Lecture notes: a nanobody against a HAD family hydrolase

The target is a HAD family hydrolase from Erysipelotrichales, and the sequence shown may be one domain of it. HAD enzymes form a large superfamily, many of whose members are phosphatases.

Target sequence: MKILISDLDGTIYRNKNVLAPDLKKLNEFIVENMLVIATGRNEFSFSFFTNQFDLSYSYVILCNGALIKDKNHQTIIQHSFNKIDDILQIFKIIDQFQKYQISVSLSFEDGILNFPKYQSKFYEQIKTNLNYGVIGIAIEIVNCSIAVVDKLYQQLPKDLSFCVERNNQYIDIIPKGISKKSAIIELMNKYNFNKNDIYMIGDYYNDLSMFEINDNSFIINNDIEELNNSAKYVVDSICDCIDIINNENNIKK

The binder is a nanobody, a single antibody domain that mostly uses three loops, CDR1 to CDR3, to grip its target. Residues in both chains are numbered sequentially along the sequences shown, not by an antibody scheme.

Starting binder sequence: DVQLVESGGGLVQPGGSLRLSCAYSGSTSDIDIMDWYRQAPGKERELVAGIRFPDGGYADSTNYADSVKGRFTISRDSAKNTVYLQMNSLKPEDTAVYYCNAKYFGYLAPKEYWGQGTQVTVSS

Here is the predicted structure of the unmutated complex.
């Protein structure tokens, strides 16, 4: 039995679409194998996606590793921020960018609190809600150049009780020590997965931590040679990835 | 926010044709997919056809419910901010209120919008 760990955005969901051949291959793969989705999305954003697309999966790693759920929406593992004052520093920095429209989402195990037009007047509401077990924070500066997002990212502290990750125009704030890699390791330990049966596919810098688990790594072909060199295989699609995995199975027989 | 306004419904004989329109306005960058749904009396709302709004340079892709394949065509005119449903070879079973729907699969939070609906009646 093989276990495919796949990123969602830029890997399965590309150009506002899930290609029919990819969806067919994924749904065929899961009949005898496992599919684990690893995404920065929260459960509501992910569930909205899966309600539209007929995608079957075994487990989902949400909020960049802070939440793991099974196919029946049961929580397997969750991690929340543990130092509220550290998180509040982020919002003081965001206040310096108020000339832009800033979207902020606070994720919980069972919900979200979304501020599509964040303003400093919402600070006390955020402070109150941080006490209810926030597992992730996502930030977008709407309708701005990537250079503005770079500037905000560079100003955020990196040595507090959280990690800061970039996903194109998005900035994710994650509990310290939590990543897609750490979540995969937690699944491996909980269910005794064989490290050699794990295969991983992603598309960008935010997927590179997963590739540290083993050499069964795949990256979606792109123009950035550094990314293409980060994985054992460069593929054009999920279909190509699954075909390679299946051919390795046939060789071992 | 996105606003959706349907038009083009009416009474038609079996075998006839209608063209529904859905004009969309407001935050149109918040549209990833537009769908037509329908709801017959006493039945649940069902997906009829969908069209995806890919980022620049890519063609729109479409999907259809099996019951309408070959008879209905969804299309988009982005210059007019309008999605169309061309309905040919209409059957009494197509009688329903038709709803335009828009979805945004936003990373931080998803959004969904509905129009008011337009009645299609296929007389038999």
């Amino acid at each position: 039995m093989k276990i495919l760990i796949s990123d969602l955005d830029g890997t399965i969901y590309r150009n506002k679409n899930v290609l029919a051949p990819d969806l067919k291959k994924l749904n065929e793969f899961i009949v005898e194998n496992m599919l684990v989705i690893a995404t920065g999305r929260n459960e509501f954003s992910f569930s909205f996606f899966t309600n539209q697309f007929d995608l079957s999966y075994s487990y989902v790693i949400l909020c960049n590793g802070a939440l793991i759920k099974d196919k029946n929406h049961q929580t397997i593992i969750q991690h929340s921020f543990n130092k509220i004052d550290d998180i509040l520093q982020i919002f003081k920095i965001i206040d310096q960018f108020q000339k832009y429209q800033i979207s902020v989402s606070l994720s919980f195990e069972d919900g979200i609190l979304n501020f599509p037009k964040y303003q400093s007047k919402f600070y006390e509401q955020i402070k109150t809600n941080l006490n209810y077990g926030v597992i992730g924070i996502a930030i977008e500066i709407v309708n701005c150049s990537i250079a503005v997002v770079d500037k905000l990212y560079q100003q955020l502290p990196k040595d507090l009780s959280f990690c800061v990750e970039r996903n194109n125009q998005y900035i994710d704030i994650i509990p310290k020590g939590i990543s897609k890699k750490s979540a995969i390791i937690e699944l491996m330990n909980k269910y005794n997965f064989n490290k050699n049966d794990i295969y991983m596919i992603g598309d960008y810098y935010n997927d590179l931590s997963m590739f540290e688990i083993n050499d069964n790594s795949f990256i979606i072909n792109n123009d950035i040679e550094e990314l293409n060199n980060s994985a054992k295989y460069v593929v054009d699609s999920i279909c190509d990835c699954i075909d390679i995995i299946n051919n390795e199975n046939n060789i071992k027989k | 926010d996105v606003q959706l306004v349907e038009s083009g419904g009416g009474l038609v004989q079996p075998g006839g044709s209608l063209r529904l329109s859905c004009a969309y306005s407001g935050s149109t960058s918040d549209i990833d997919i537009m769908d037509w749904y329908r709801q017959a009396p006493g039945k649940e709302r069902e997906l009829v056809a969908g069209i995806r709004f890919p980022d620049g340079g890519y063609a729109d892709s479409t999907n259809y419910a099996d019951s309408v394949k070959g008879r209905f065509t969804i299309s988009r005119d982005s210059a007019k901010n309008t999605v169309y449903l061309q309905m040919n070879s209409l059957k009494p079973e197509d009688t329903a209120v038709y709803y335009c729907n828009a979805k945004y699969f936003g990373y931080l939070a998803p959004k969904e919008y509905w129009g008011q609906g337009t009645q299609v009646t296929v007389s038999s």

The site combines several surfaces. A target loop carries Asn15, Lys16 and Asn17, and a helix offers Phe44, Ser45, Phe48 and Gln52. Nearby lie Arg41, the strand residues Ala138 and Tyr170, and the acidic Asp172. In the starting pose, CDR1 and CDR2 face the Lys16 loop, while CDR3 covers the helix and reaches the strands. Nobody has made or tested any binder in these notes; the structures and the binding effects alike are computed predictions. Each mutant is compared with the parent sequence, meaning the best design so far.

The short version for the first mutant, D32G with D55R and Y58M: likely far worse binding. The parent sequence stays as it is. In it, binder Asp32 (CDR1) and Asp55 (CDR2) both form salt bridges with target Lys16, and Tyr58 (CDR2) lies against Asn15. The mutant's pose is too uncertain to read new contacts. A probable reason is charge, since two negative partners of Lys16 disappear and one becomes positive, but the three substitutions cannot be separated.

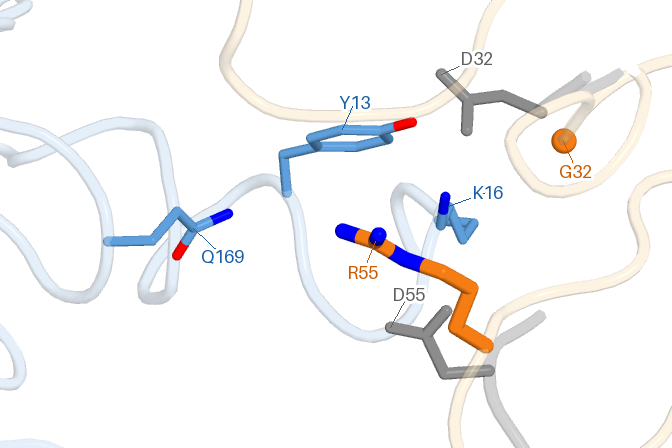
Close-up of D55R and D32G laid onto the earlier design's pose, with the old side chains gray, the new ones orange and target residues Tyr13, Lys16 and Gln169 blue. Here and below, any dashes link polar atoms that lie close in one sampled model; the discussion ignores those that don't recur across predictions.

Once I33Y, Y107H and K111E are introduced, the binder becomes, by prediction, a much weaker binder, and the parent sequence is kept. Ile33 (CDR1) rests on target Gln52, and Lys111 (CDR3) only grazes Phe48. Tyr107 (CDR3) does far more: it lies against Gly40, Arg41, Tyr170 and Asp172, hydrogen-bonds to Asp172, and its backbone hydrogen-bonds to Ser45. The new contacts cannot be placed reliably. Histidine lacks tyrosine's hydroxyl, which may contribute, though no substitution is isolated.

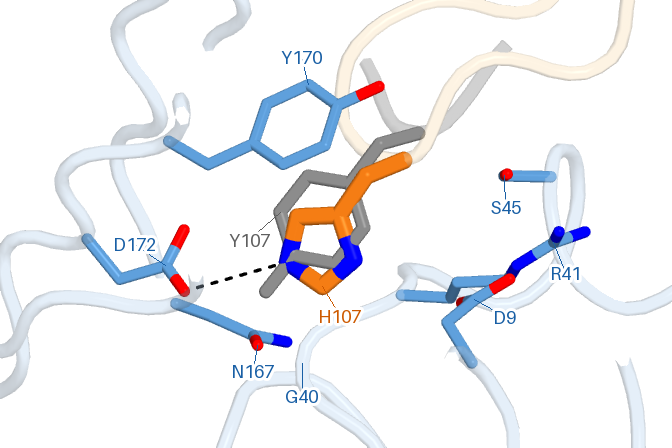
Close-up of Y107H, with target residues Asp9, Gly40, Arg41, Ser45, Asn167, Tyr170 and Asp172.

When D32E, R52N and Y107H are applied together, contact with the target should weaken, so the parent sequence remains. Asp32 holds its salt bridge with Lys16, Arg52 (CDR2) hydrogen-bonds to target Asn17, and Tyr107 has the broad contacts just described. Again no trustworthy pose shows what replaces them. D32E keeps the negative charge and R52N keeps a polar side chain, so Y107H is a reasonable suspect, but only a suspect.

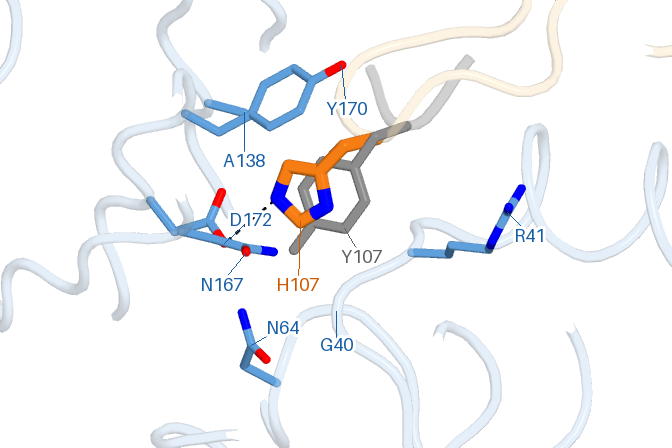
Close-up of Y107H in the mutant that also carries D32E and R52N, with target residues Gly40, Arg41, Asn64, Ala138, Asn167, Tyr170 and Asp172.

The short version for G106Y, Y107G and E112G, all in CDR3: likely far worse binding. None is carried forward. In the parent sequence, the backbone of Gly106 hydrogen-bonds to Arg41 and Ser45, Tyr107 fills its place beside Tyr170 and Asp172, and Glu112 sits against Phe48. The mutant's own contacts are unresolved. Glycine has no side chain with which to replace tyrosine's ring and hydroxyl, a likely part of the loss, though the other two changes may share it.

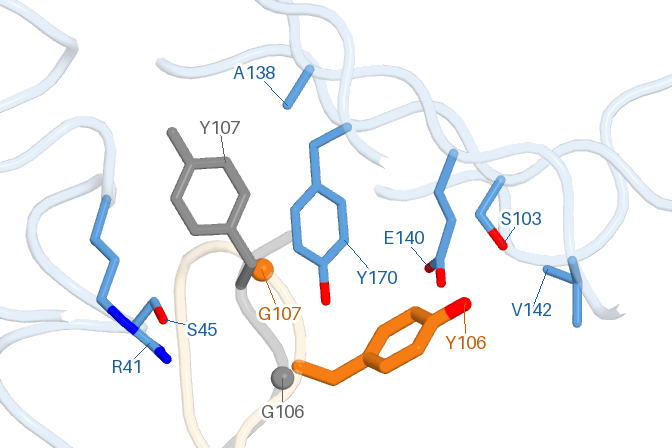
Close-up of Y107G and G106Y laid onto the earlier design's pose, with target residues Arg41, Ser45, Ser103, Ala138, Glu140, Val142 and Tyr170.

Once D55E, Y104V and A109S are introduced, the binder becomes a much weaker binder, according to the prediction. The parent sequence is unchanged. Asp55 has its salt bridge with Lys16, Tyr104 (CDR3) makes only a glancing contact with Phe48, and Ala109 (CDR3) lies against Asn114. No dependable pose exists for the replacements. The old contacts do not explain so large a drop, and the trio leaves open which change is responsible.

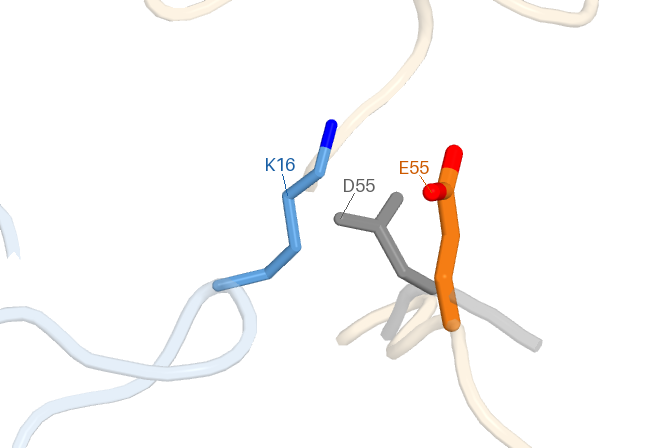
Close-up of D55E laid onto the earlier design's pose, with target residue Lys16.

When Y107I is applied alone, contact with the target should weaken greatly, and the substitution is dropped. This mutant isolates position 107. Tyr107 touches Gly40, Arg41, Tyr170 and Asp172 and hydrogen-bonds to Asp172, while its backbone bonds to Ser45. The isoleucine cannot be placed with confidence. It is nonpolar and has neither aromatic ring nor hydroxyl, so it probably cannot stand in for tyrosine beside Tyr170 and Asp172.

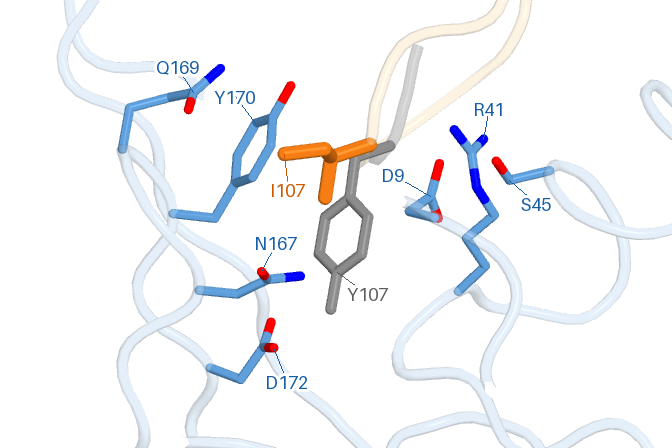
Close-up of Y107I laid onto the earlier design's pose, with target residues Asp9, Arg41, Ser45, Asn167, Gln169, Tyr170 and Asp172.

The short version for D55E alone: likely better binding. The mutant becomes the new parent sequence. Asp55 offers a salt bridge to Lys16; Glu55 keeps it, also lies against Asn15 and Lys16, and forms a backbone-to-backbone hydrogen bond with Asn15. Elsewhere, the backbones of Ser29 and Ile31 gain hydrogen bonds to Lys16 and Arg52 now touches Phe53, while Lys103 loses its hydrogen bond to Gln52. Glutamate has the same charge on a longer side chain, which may suit this loop better. The earlier failure containing D55E therefore points towards Y104V, A109S or both.

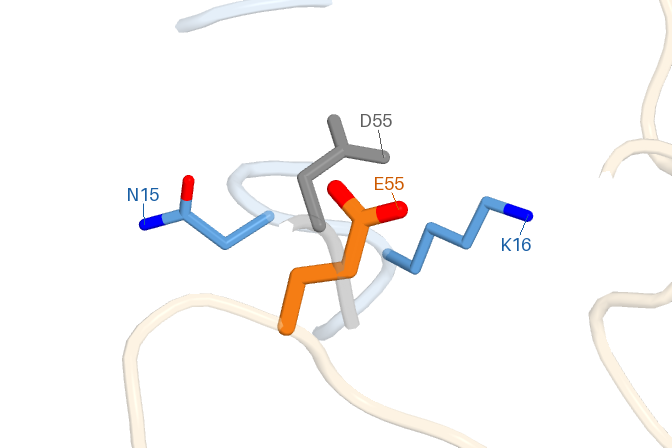
Close-up of D55E, with target residues Asn15 and Lys16.

Once R52I is introduced, the binder becomes neither a tighter nor a weaker binder, as far as the prediction can tell. The parent sequence keeps Arg52. There, Arg52 lies against Phe53; Ile52 lies against Asn17 instead. The Ser29 and Ile31 backbone hydrogen bonds to Lys16 disappear, as does the contact between Pro54 and Asn17. The contacts alone would suggest a loss, so they do not explain the level result. Evidently a positive charge at 52 is not essential here.

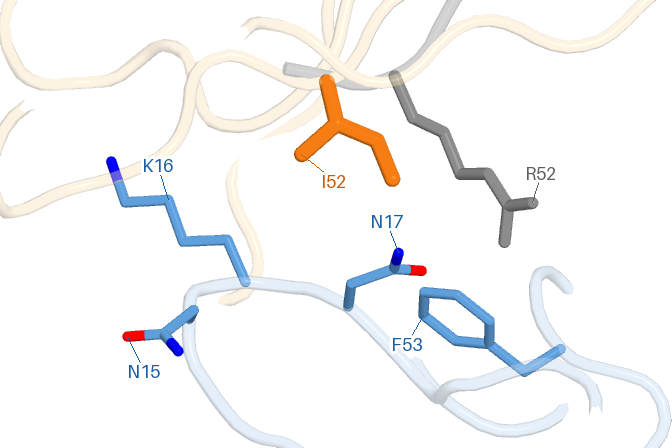
Close-up of R52I, with target residues Asn15, Lys16, Asn17 and Phe53.

When F105Y is applied, contact with the target should weaken sharply. The parent sequence retains Phe105, a CDR3 residue nestled among Tyr13, Phe48, Phe49, Gln52 and Phe53, with a backbone hydrogen bond to Arg41. The tyrosine's contacts remain unresolved. The only chemical difference is an added hydroxyl, so the likely problem is a polar group, slightly larger, in a mostly nonpolar setting.

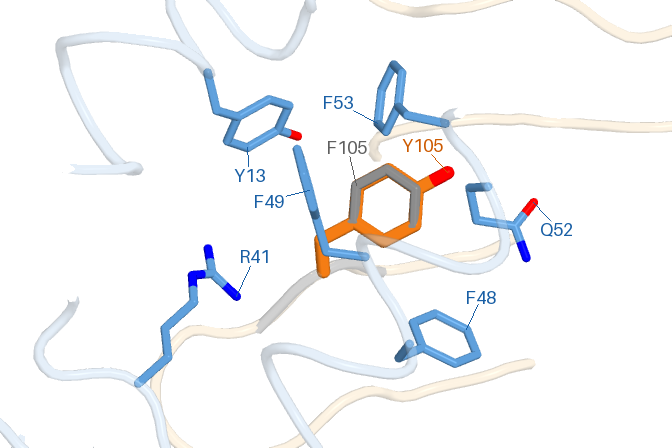
Close-up of F105Y, with target residues Tyr13, Arg41, Phe48, Phe49, Gln52 and Phe53.

The short version for I33V, F105L and Y107W: likely far worse binding. The parent sequence stands. Ile33 touches Gln52, Phe105 occupies its largely aromatic surroundings, and Tyr107 bridges Arg41, Tyr170 and Asp172. The replacements have no reliable pose. Tryptophan is aromatic but bulkier than tyrosine and lacks its hydroxyl, which may make it a poor substitute, yet the combination does not isolate it.

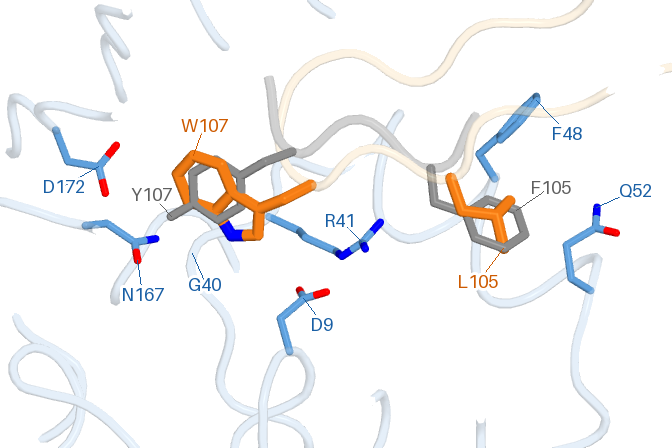
Close-up of Y107W and F105L, with target residues Asp9, Gly40, Arg41, Phe48, Gln52, Asn167 and Asp172.

Once P54L, Y104G and Y107I are introduced, the binder becomes, by prediction, a far weaker binder, and nothing is carried forward. Pro54 (CDR2) sits against Asn17, Tyr104 brushes Phe48, and Tyr107 makes its usual wide set of contacts. The new ones cannot be read. Since Y107I alone already brings a large predicted loss, it probably contributes here; the effects of P54L and Y104G remain unknown.

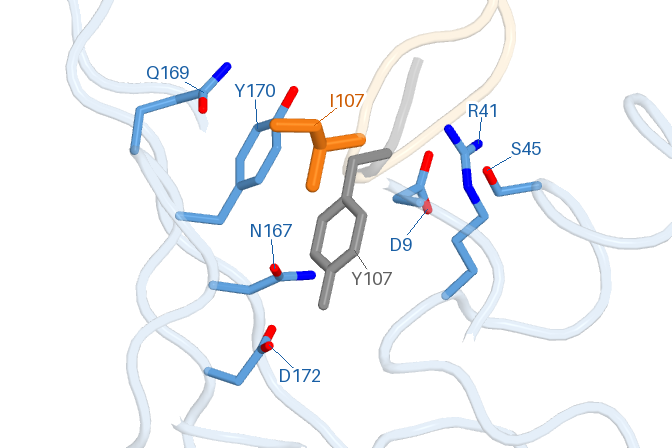
Close-up of Y107I, in the mutant with P54L and Y104G, laid onto the earlier design's pose, with target residues Asp9, Arg41, Ser45, Asn167, Gln169, Tyr170 and Asp172.

When E55M, Y104F and L108E are applied, contact with the target should weaken severely, and the parent sequence is retained. Glu55 engages Asn15 and Lys16, Tyr104 makes a marginal contact with Phe48, and Leu108 (CDR3) lies along Ser103, Val104, Ser105, Ala138, Ile139, Glu140 and Tyr170, with backbone hydrogen bonds to Asn42 and Ser105. What follows is unresolved. L108E puts a negative charge near target Glu140, a plausible but unisolated cause.

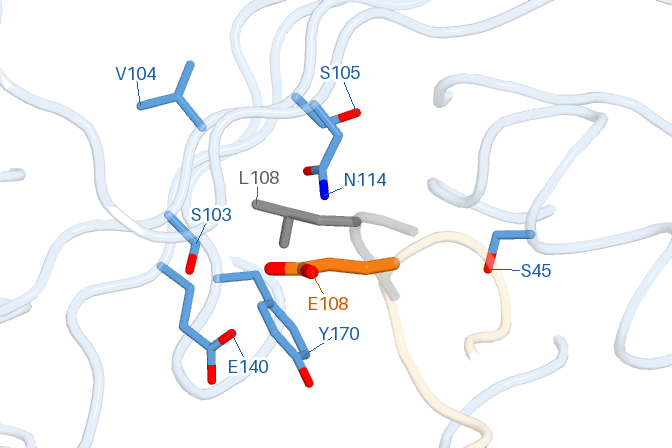
Close-up of L108E laid onto the earlier design's pose, with target residues Ser45, Ser103, Val104, Ser105, Asn114, Glu140 and Tyr170.

The short version for Y58E, F105M and L108V: likely better binding. All three enter the parent sequence. Tyr58 touches Leu19, whereas Glu58 hydrogen-bonds to Asn15. Met105 keeps Phe105's contacts except Phe53, including the backbone bond to Arg41. Val108 touches less than Leu108 but keeps Ala138, Tyr170 and the backbone bond to Asn42. Asp35 gains a hydrogen bond to Gln52 and Arg52 one to Asn17, while the Ser29 and Ile31 bonds to Lys16 are lost. Positions 105 and 108 stay nonpolar, which may be why they tolerate change; the gain belongs to the trio.

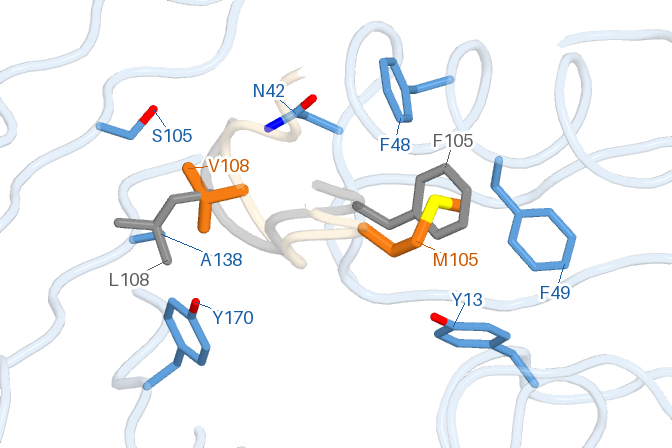
Close-up of L108V and F105M, with target residues Tyr13, Asn42, Phe48, Phe49, Ser105, Ala138 and Tyr170.

Once D35A, Y104M and K111F are introduced, the binder becomes a much weaker binder in the prediction, and the parent sequence holds. Asp35 (CDR1) hydrogen-bonds to Gln52, Tyr104 lightly touches Phe48 and Tyr170, and Lys111 has a slight contact with Phe48. No replacement contacts can be trusted. Alanine cannot make Asp35's side-chain hydrogen bond, which may account for part of the loss.

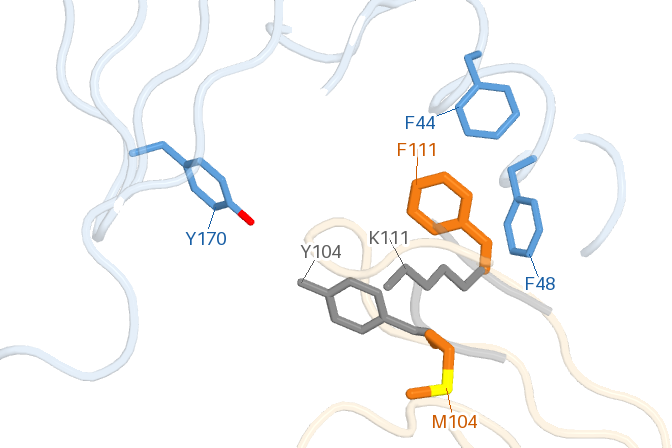
Close-up of K111F and Y104M laid onto the earlier design's pose, with target residues Phe44, Phe48 and Tyr170.

When V108K is applied alone, contact with the target should weaken, and Val108 stays. Valine lies against Ala138 and Tyr170. Lys108 keeps the backbone bond to Asn42, gains hydrogen bonds to Ser103 and touches Ser105 and Tyr170, but leaves Ala138. Arg52 loses its bond to Asn17, and Tyr107 its contact with Asp172. The new hydrogen bonds probably do not repay the cost of settling a charge in this partly nonpolar spot.

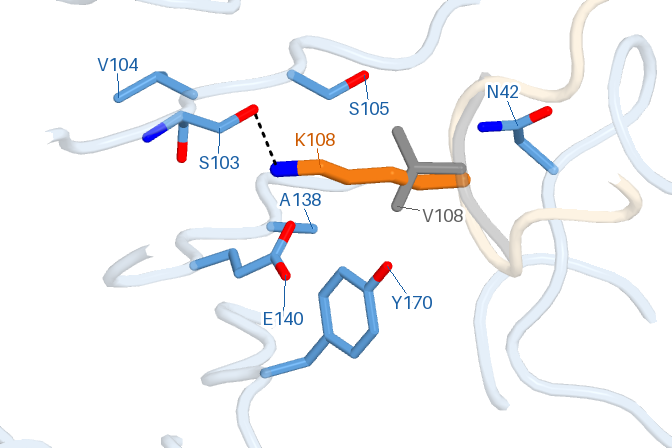
Close-up of V108K, with target residues Asn42, Ser103, Val104, Ser105, Ala138, Glu140 and Tyr170.

The short version for I33V, R52I and K111W: likely better binding. All three join the parent sequence. Val33 keeps Gln52 but gives up Phe53, which Ile52 now touches alongside Lys16 and Asn17. Arg52's hydrogen bond to Asn17 goes, and Trp111 touches Phe48 as slightly as Lys111 did. Lys103 no longer lies against Phe48 or Gln52, nor Met105 against Phe49. These contacts do not explain the gain, and no single substitution can claim it.

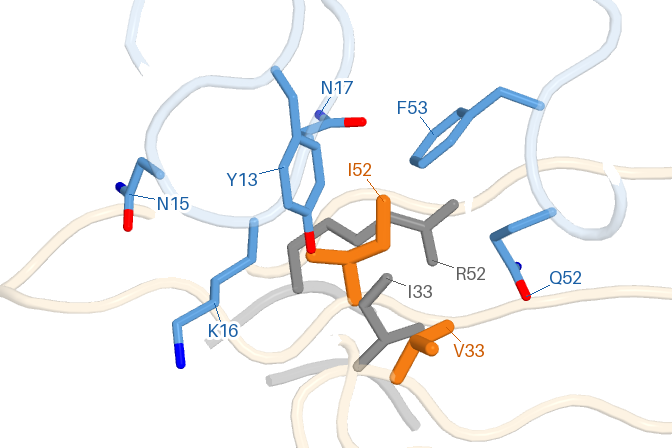
Close-up of R52I and I33V, with target residues Tyr13, Asn15, Lys16, Asn17, Gln52 and Phe53.

This last parent sequence is the best design overall, predicted to bind far better than the starting one. It carries I33V, R52I, D55E, Y58E, F105M, L108V and K111W.

Final binder sequence: DVQLVESGGGLVQPGGSLRLSCAYSGSTSDIDVMDWYRQAPGKERELVAGIIFPEGGEADSTNYADSVKGRFTISRDSAKNTVYLQMNSLKPEDTAVYYCNAKYMGYVAPWEYWGQGTQVTVSS

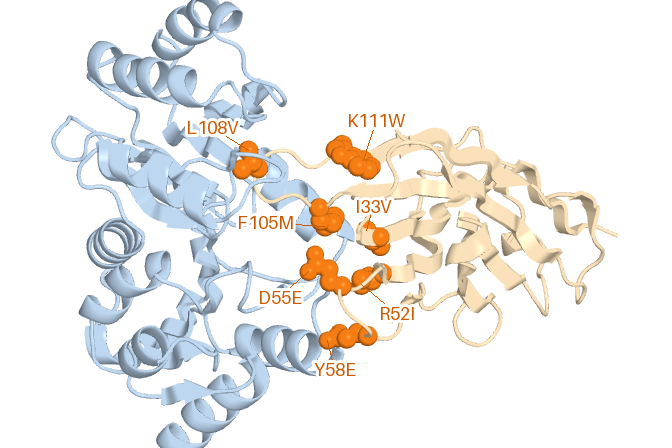
The whole final complex, with the target pale blue, the binder pale orange and the side chains that differ from the start shown as orange spheres.

What does this target want from a binder? The predictions favor acidic side chains facing the Lys16 loop: Asp32 for its salt bridge with Lys16, Glu55, whose benefit is seen in isolation, and Glu58, which arrives in a favorable trio. At 107 they favor tyrosine. Isoleucine alone is much worse, and histidine, glycine and tryptophan appear only in weaker combinations. Position 105 favors a nonpolar side chain without a hydroxyl; methionine works in company, while tyrosine alone fails. Position 108 favors a compact nonpolar residue such as valine and disfavors charge, clearly for lysine and less certainly for glutamate.

Other advice is softer. Isoleucine at 52 is neutral alone and part of a favorable trio with Val33 and Trp111. Tyr104 is best left alone, because all four replacements occur in much weaker mutants, though never by themselves. Asp35, Gly106, Ala109 and Glu112 also merit caution for the same reason. Pro110, never varied, lies against Phe44, Ser45 and Phe48 and is sensibly kept.